A phenylalanine on one helix of the target, an ABM domain-containing protein from Alphaproteobacteria, lies against the framework and all three CDR loops of a nanobody. Every structure and outcome described here is computed, and none is measured.

Target: MYARIAEFQSTSKVNCDMIIAFFQNVMIPRNIKNGQLSCEVYRVSETTGFVISSFKNKADATKVMKIMADELNEVKGNTKIKLIEGERIFRIDQ

Starting nanobody: QVQLQESGGGLVQAGGSLRLSCAASGRTFSTAPYGWFRQAPGKEREFVAAIDRKGDFTNYADSVKGRFTISRDNAKNTVYLQMNSLKPEDTAVYYCAALGFSRGLDFKTYWGQGTQVTVSS

Co-folded model of the target and the binder:
Amino acid sequence: MYARIAEFQSTSKVNCDMIIAFFQNVMIPRNIKNGQLSCEVYRVSETTGFVISSFKNKADATKVMKIMADELNEVKGNTKIKLIEGERIFRIDQ
Amino acid sequence: QVQLQESGGGLVQAGGSLRLSCAASGRTFSTAPYGWFRQAPGKEREFVAAIDRKGDFTNYADSVKGRFTISRDNAKNTVYLQMNSLKPEDTAVYYCAALGFSRGLDFKTYWGQGTQVTVSS
């Protein structure tokens, strides 16, 4: 199992709402069809949140990132993204 | 820089149809996902429909599924919303939206100016 966490921060509530709606309705469903296992989106504030994505392995995470890279517009943005990712070393359930 | 301009709004009776257009000007249209949002008086802006950069994937709010169709023509840099079987609840300002994604740490959000759709009973 491999996870990617993306923190996002936008400039307004309406812009943050747009980003979350695009995640929910375009990017996440497409990414799941292309090998992503699950996705959870968390709202921290009106302008901030984070996304937890899970994959079977790093190769599937890389494949999905290439799909995202094909959407690059090379514009200076108004929403910052910070990524961390890694292999799951253990899981403990209740 | 991308600018978005909606057109095709107006007054229509319930059960009628409208087609909204969103013309994009600027660098690259074909590399961005597009969508439509709407805002009724006294309510927050809400998602209506979205389409990926190639047009291979679309999604809709539950309230419009089966009635609205999003499409895009990348040669004309235009996104469309076909709205059929319109209801008074569809009355809102409709906004075209796009999400640019850059390398590194940035998204760029783009909004149109909005077009009014009014559905009379």

Numbering is sequential along each chain, not an antibody scheme. The phenylalanine is target Phe22, and the binder's CDR3 also pairs, backbone to backbone, with target Asn78, Thr79 and Ile81. Replacements are always in the binder, and each trial is compared with the current lead, initially the starting nanobody.

## Trial 1: Position 109

Thr109Ser shortens a CDR3 residue that hydrogen-bonds to target Asn15 and Asn78 and touches Met18 and Ile19. Introduce it and what you get is no shift in predicted binding. Serine loses the side-chain bonds and the Ile19 contact, suggesting that these contribute little.

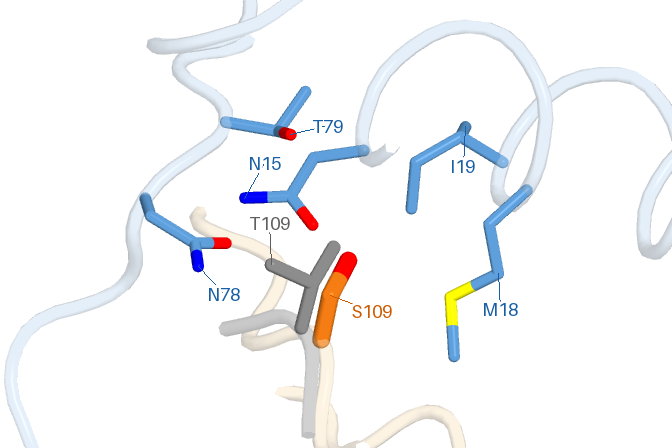
Thr109Ser near target Asn15, Met18 and Asn78, with the old side chain gray, the new one orange and target residues blue. Only one of the repeated predictions is pictured each time, with dashes for its possible hydrogen bonds; a bond that most other predictions lack is treated as absent in the text.

## Trial 2: Two glycines and a leucine

In Gly35Arg + Gly100Ile + Leu105Ile, the glycines graze target Phe22 (from CDR1) and Asn73 (from CDR3), while the leucine pairs with Ile81. The set probably impairs binding severely. No reliable complex emerges. Large side chains may not fit where the glycines sit, but no single replacement can be blamed.

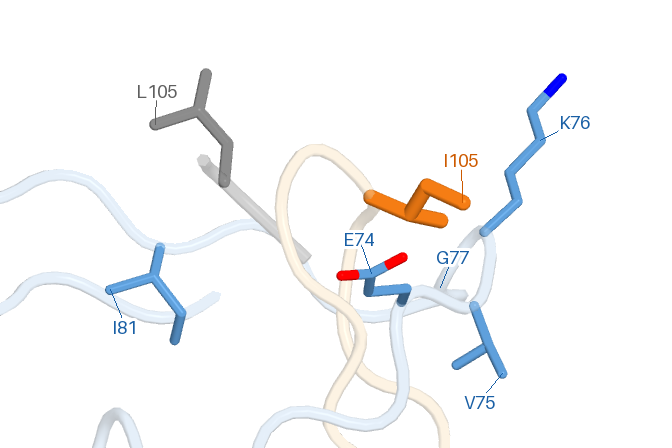
Leu105Ile, overlaid on the earlier design's pose, near target Gly77 and Ile81.

## Trial 3: Position 109

Thr109Asn changes the threonine between target Asn15 and Asn78. This variant is predicted to be a stronger binder and becomes the current lead. Asparagine still touches Asn15 and Met18 and now hydrogen-bonds to the Asn15 backbone, which its longer polar side chain plausibly reaches better than threonine or serine.

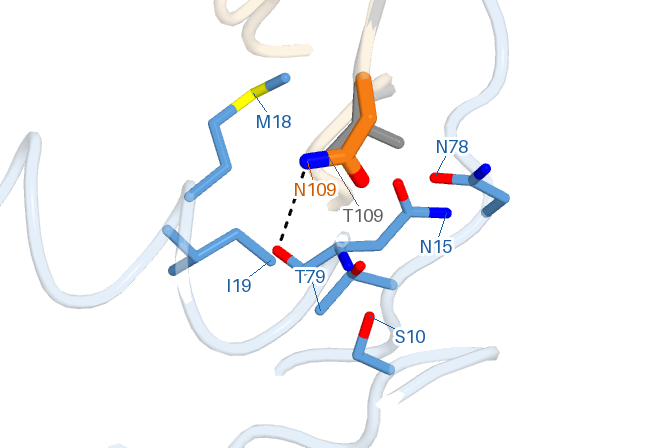
Thr109Asn beside target Asn15, Met18 and Asn78.

## Trial 4: Position 102

Ser102Asn alters a CDR3 residue that only brushes the target loop from Leu72 to Gly77. Introduce it and predicted binding stays level. Asparagine bonds to the target's Val75 backbone, perhaps merely replacing a bond to water.

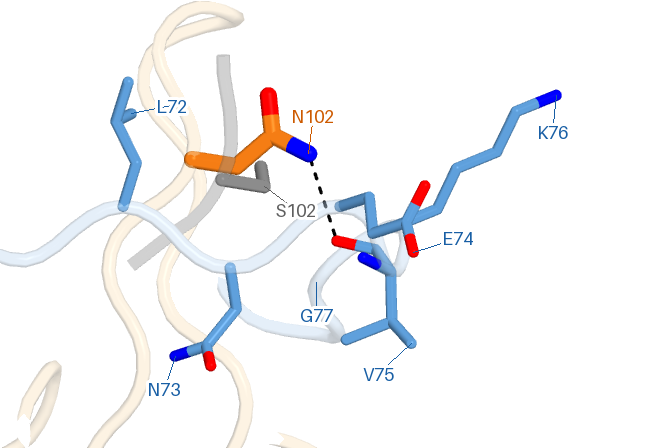
Ser102Asn along target Leu72 to Gly77.

## Trial 5: Position 109

Asn109Val removes the amide that bonds to the target's Asn15 backbone. It probably impairs binding greatly. Valine touches target Met18 and Ile19 but leaves Asn15. As the only nonpolar residue tried here, it suggests that this spot needs a polar side chain.

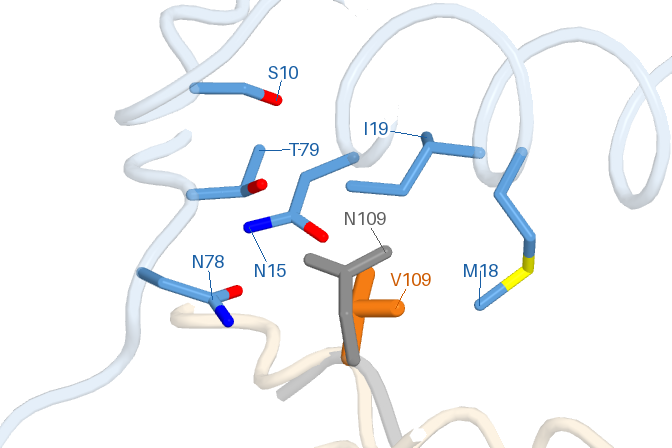
Asn109Val among target Asn15, Met18 and Ile19.

## Trial 6: CDR1 and CDR3

Thr31Ile + Pro33Ala + Leu99Ile + Lys108Tyr changes residues that, respectively, graze target Glu71 and Leu72, touch Phe22, touch Ile19 and Phe22, and rest on Gly77. The variant is a weaker binder in the model. Positions 33 and 99 keep their partners, Ile31 has none, and Tyr108 bonds to target Asn73. Binder Asn109 shifts its bond off the Asn15 backbone, one possible cost.

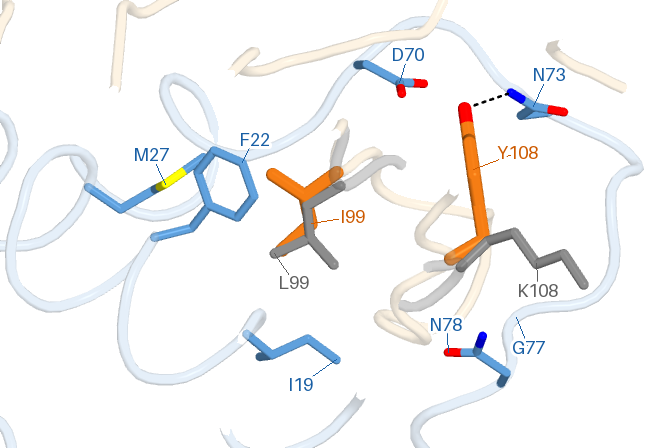
Lys108Tyr and Leu99Ile with target Ile19, Phe22, Asn73 and Gly77.

## Trial 7: All three CDRs

In Tyr34Phe + Arg53Asn + Phe101His, the tyrosine skims target Phe22, the CDR2 arginine touches Asp70 and Glu71, and the phenylalanine lies on Met68 and Leu72 with a backbone bond to Asn73. Introduce these and computed binding is unchanged. Asn53 makes little contact, while His101 touches target Met68 and Glu71 and still bonds to Asn73. Neither arginine nor phenylalanine seems essential.

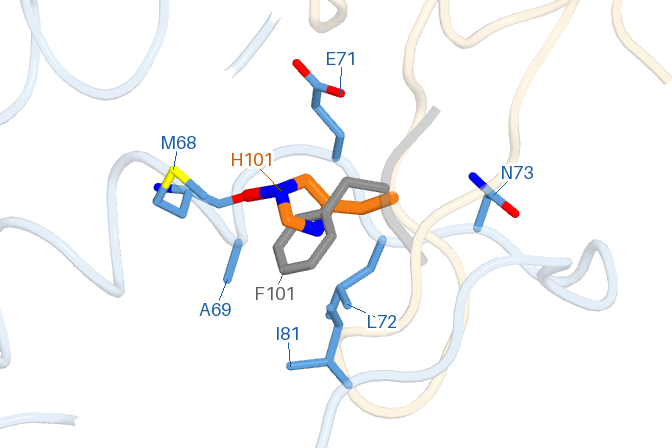
Phe101His near target Met68, Glu71, Leu72 and Asn73.

## Trial 8: Position 110

Tyr110Val replaces a CDR3 ring in slight contact with target Met18 and Val75. It probably impairs binding. Valine only grazes Met18, and binder Asp106 and Lys108 both leave target Gly77, so the ring may support the loop's shape.

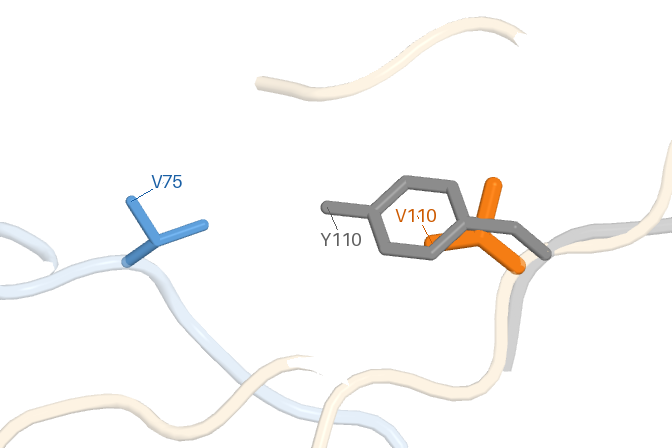
Tyr110Val near target Val75.

## Trial 9: CDR1 and CDR3

Pro33Ala + Phe101Ile + Asp106Tyr + Asn109Ser changes residues facing, in order, target Phe22, Met68 and Leu72, Gly77, and Asn15 and Met18. The variant is predicted to be a far weaker binder. Tyr106 gains contacts, but Ile101 loses the backbone bond to target Asn73 and Ser109 loses Asn15. Giving up the helpful asparagine likely explains part of the drop.

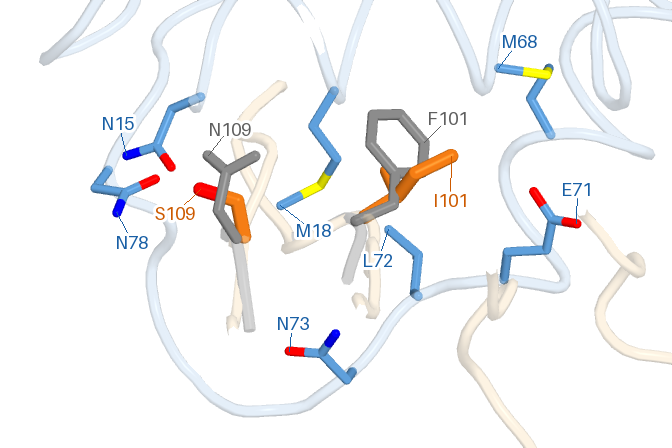
Phe101Ile and Asn109Ser with target Asn15, Met18, Met68 and Asn73.

## Trial 10: CDR2 and CDR3

Phe57Ile + Phe101Ile + Asp106Trp replaces rings lying on target Arg30 and Lys33 and on Met68 and Leu72, plus the aspartate on Gly77. Introduce them and what you get is better predicted binding, so all three enter the current lead.

Ile57 touches target Pro29 and Arg30, Ile101 makes only light contact, and Trp106 spreads across target Gly77 to Lys80. Covering that strand edge may help, although tyrosine covered similar ground in the far weaker trial 9 variant, and the credit cannot be divided.

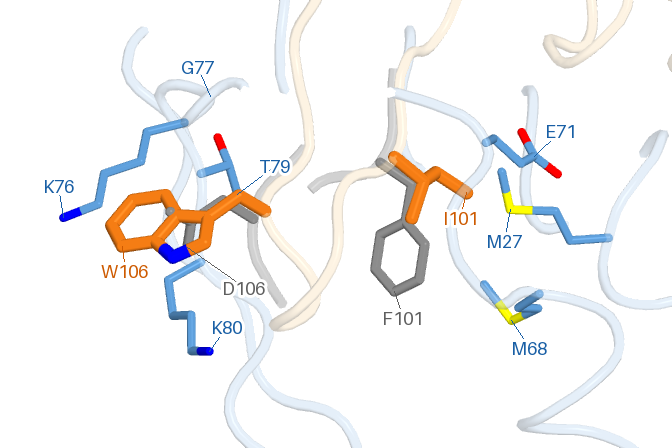
Phe101Ile and Asp106Trp with target Met68, Gly77, Thr79 and Lys80.

## Trial 11: CDR1 and CDR2

In Gly35Trp + Ile57Leu + Asn59Arg, the glycine is near target Phe22, the isoleucine touches Pro29 and Arg30, and the asparagine bonds to the Asn25 backbone. The set probably impairs binding severely. As in trial 2, no dependable complex forms, and the shared feature is bulk at position 35, which suggests crowding.

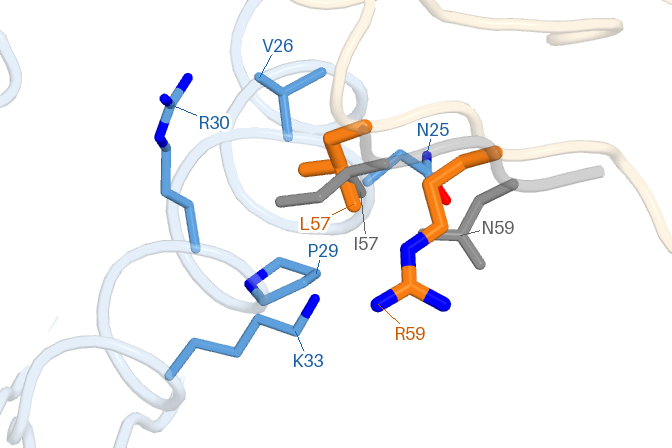
Ile57Leu and Asn59Arg near target Asn25, Pro29 and Arg30.

## Trial 12: CDR1 and CDR3

Thr31Ser + Gly104Asp + Leu105Ile alters a contact with target Glu71, a backbone bond to Lys80, and a leucine touching Met65, Ile81 and Leu83. The variant is a weaker binder in the prediction. Ser31 loosens its contact, Asp104 loses the bond, and Ile105 loses Met65. The loop may need glycine's flexibility, though this is not tested alone.

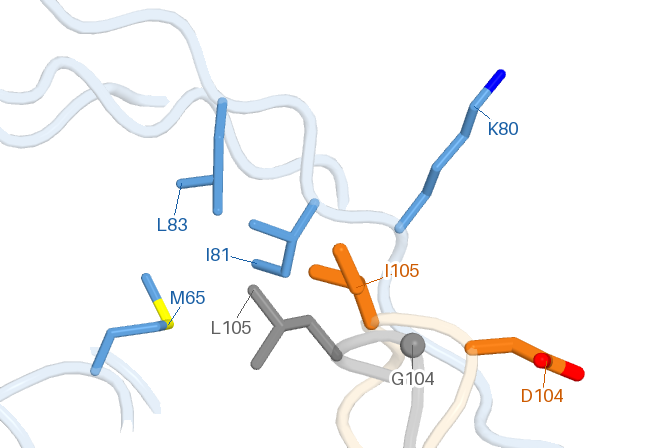
Leu105Ile and Gly104Asp with target Met65, Lys80, Ile81 and Leu83.

## Trial 13: Lightly engaged positions

In Thr28Gly + Gly35Pro + Arg103Lys + Tyr110Phe, the threonine has no lasting contact, and the others graze target Phe22, Leu72 to Glu74, and Met18, respectively. Introduce these and predicted binding falls sharply. Contacts shift modestly, with Phe110 reaching target Val75, and do not explain the fall. Proline may distort the binder's backbone at position 35.

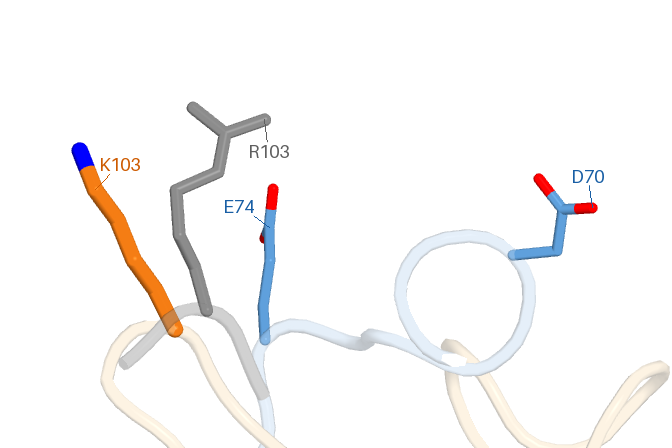
Arg103Lys near target Asp70 and Glu74.

## Trial 14: All three CDRs

Pro33Thr + Asp56Asn + Phe107Tyr changes a proline on target Phe22 and Val26, an aspartate brushing Lys33, and a ring set against Ile19, Phe23 and Ile81. The combination probably impairs binding. Thr33 keeps its partners, Asn56 has none, and Tyr107 adds target Met27 and Thr79. Placing hydroxyl groups on these largely nonpolar surfaces may be costly.

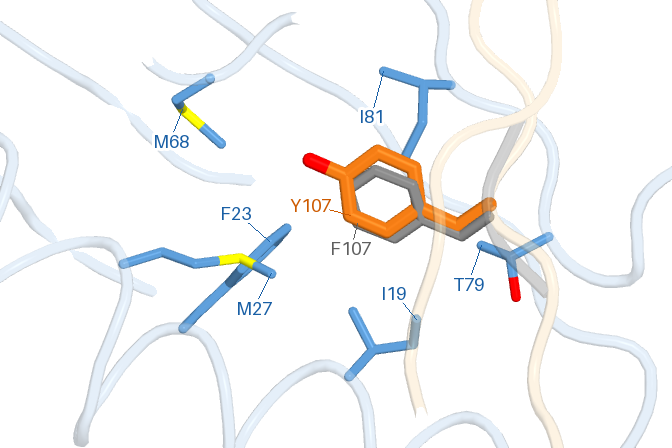
Phe107Tyr among target Ile19, Phe23, Met27 and Ile81.

## Trial 15: CDR1 and CDR2

In Ala32Tyr + Pro33Ile + Tyr34Met + Arg53Ser, the alanine and arginine have no stable partner, the proline touches target Phe22 and Val26, and the tyrosine skims Phe22. The variant is predicted to be a stronger binder and becomes the current lead.

Tyr32 reaches target Val75, Ile33 adds Met27 and Glu71, and Met34 remains peripheral. Ser53 hydrogen-bonds to target Glu71, and binder Asp52 gains a salt bridge with target Arg30. Fuller hydrophobic packing and these polar links could both contribute.

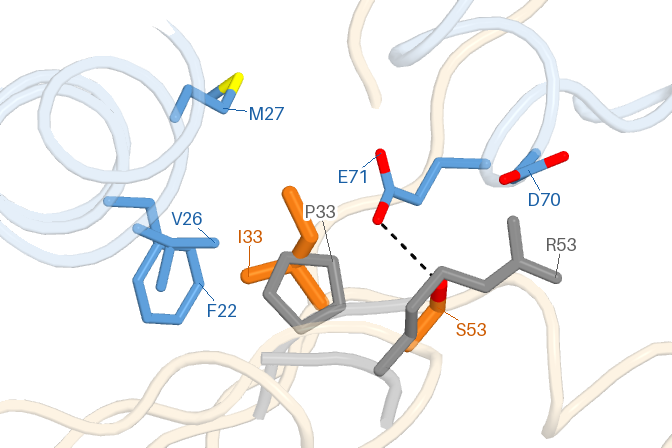
Pro33Ile and Arg53Ser with target Phe22, Val26, Met27 and Glu71.

## Trial 16: Position 32

Tyr32Phe removes the hydroxyl from a ring touching target Val75. Introduce it and what you get is no shift in modelled binding. Phenylalanine merely grazes target Asn73, so both the hydroxyl and the Val75 contact appear dispensable.

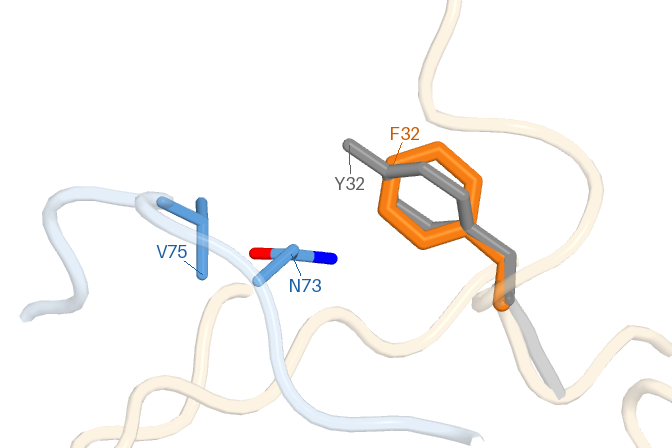
Tyr32Phe near target Asn73 and Val75.

## Trial 17: Position 105

Leu105Pro replaces the leucine that touches target Met65 and Leu83 and pairs with the Ile81 backbone. It probably makes no difference to binding. Proline keeps the backbone bond and touches target Met68, Ile81 and Leu83, apparently an even exchange.

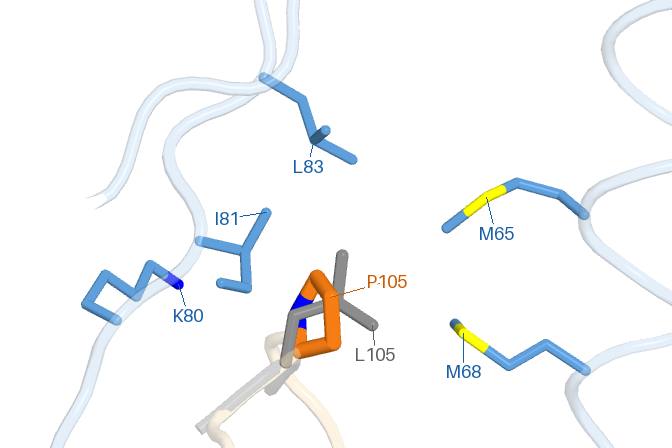
Leu105Pro among target Met65, Met68, Ile81 and Leu83.

## What the target wants

The best design is the trial 15 variant, which carries forward the replacements of trials 3 and 10 and is predicted to bind far better than the start.

Final nanobody: QVQLQESGGGLVQAGGSLRLSCAASGRTFSTYIMGWFRQAPGKEREFVAAIDSKGDITNYADSVKGRFTISRDNAKNTVYLQMNSLKPEDTAVYYCAALGISRGLWFKNYWGQGTQVTVSS

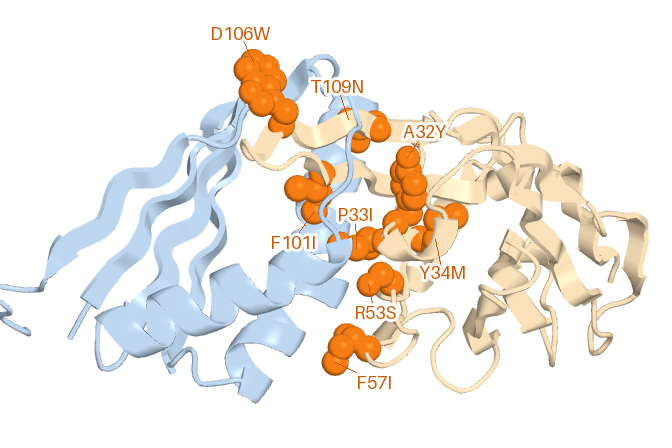
The final complex, with the target pale blue, the binder pale orange and side chains that differ from the start as orange spheres.

The predictions favor hydrophobic cover for the target helix bearing Met18 and Phe22, supplied by binder Ile33, Leu99 and the framework's Phe37 and Trp111. They also favor a CDR3 paired with target Asn78 to Ile81, with Gly104 in the loop, leucine or proline at 105, Trp106 over the strand, and Phe107 against target Ile19 and Phe23.

The clearest single preference is binder Asn109, bonding to the backbone of target Asn15. At the rim, the favored design sets Ser53 against target Glu71 and Asp52 against target Arg30, although these gains, like those at 33 and 106, come only in groups.

The predictions argue against valine at binder positions 109 and 110. With less certainty, because other replacements accompany them, they disfavor replacing Gly35 or Gly104 and adding hydroxyl groups at 33 or 107.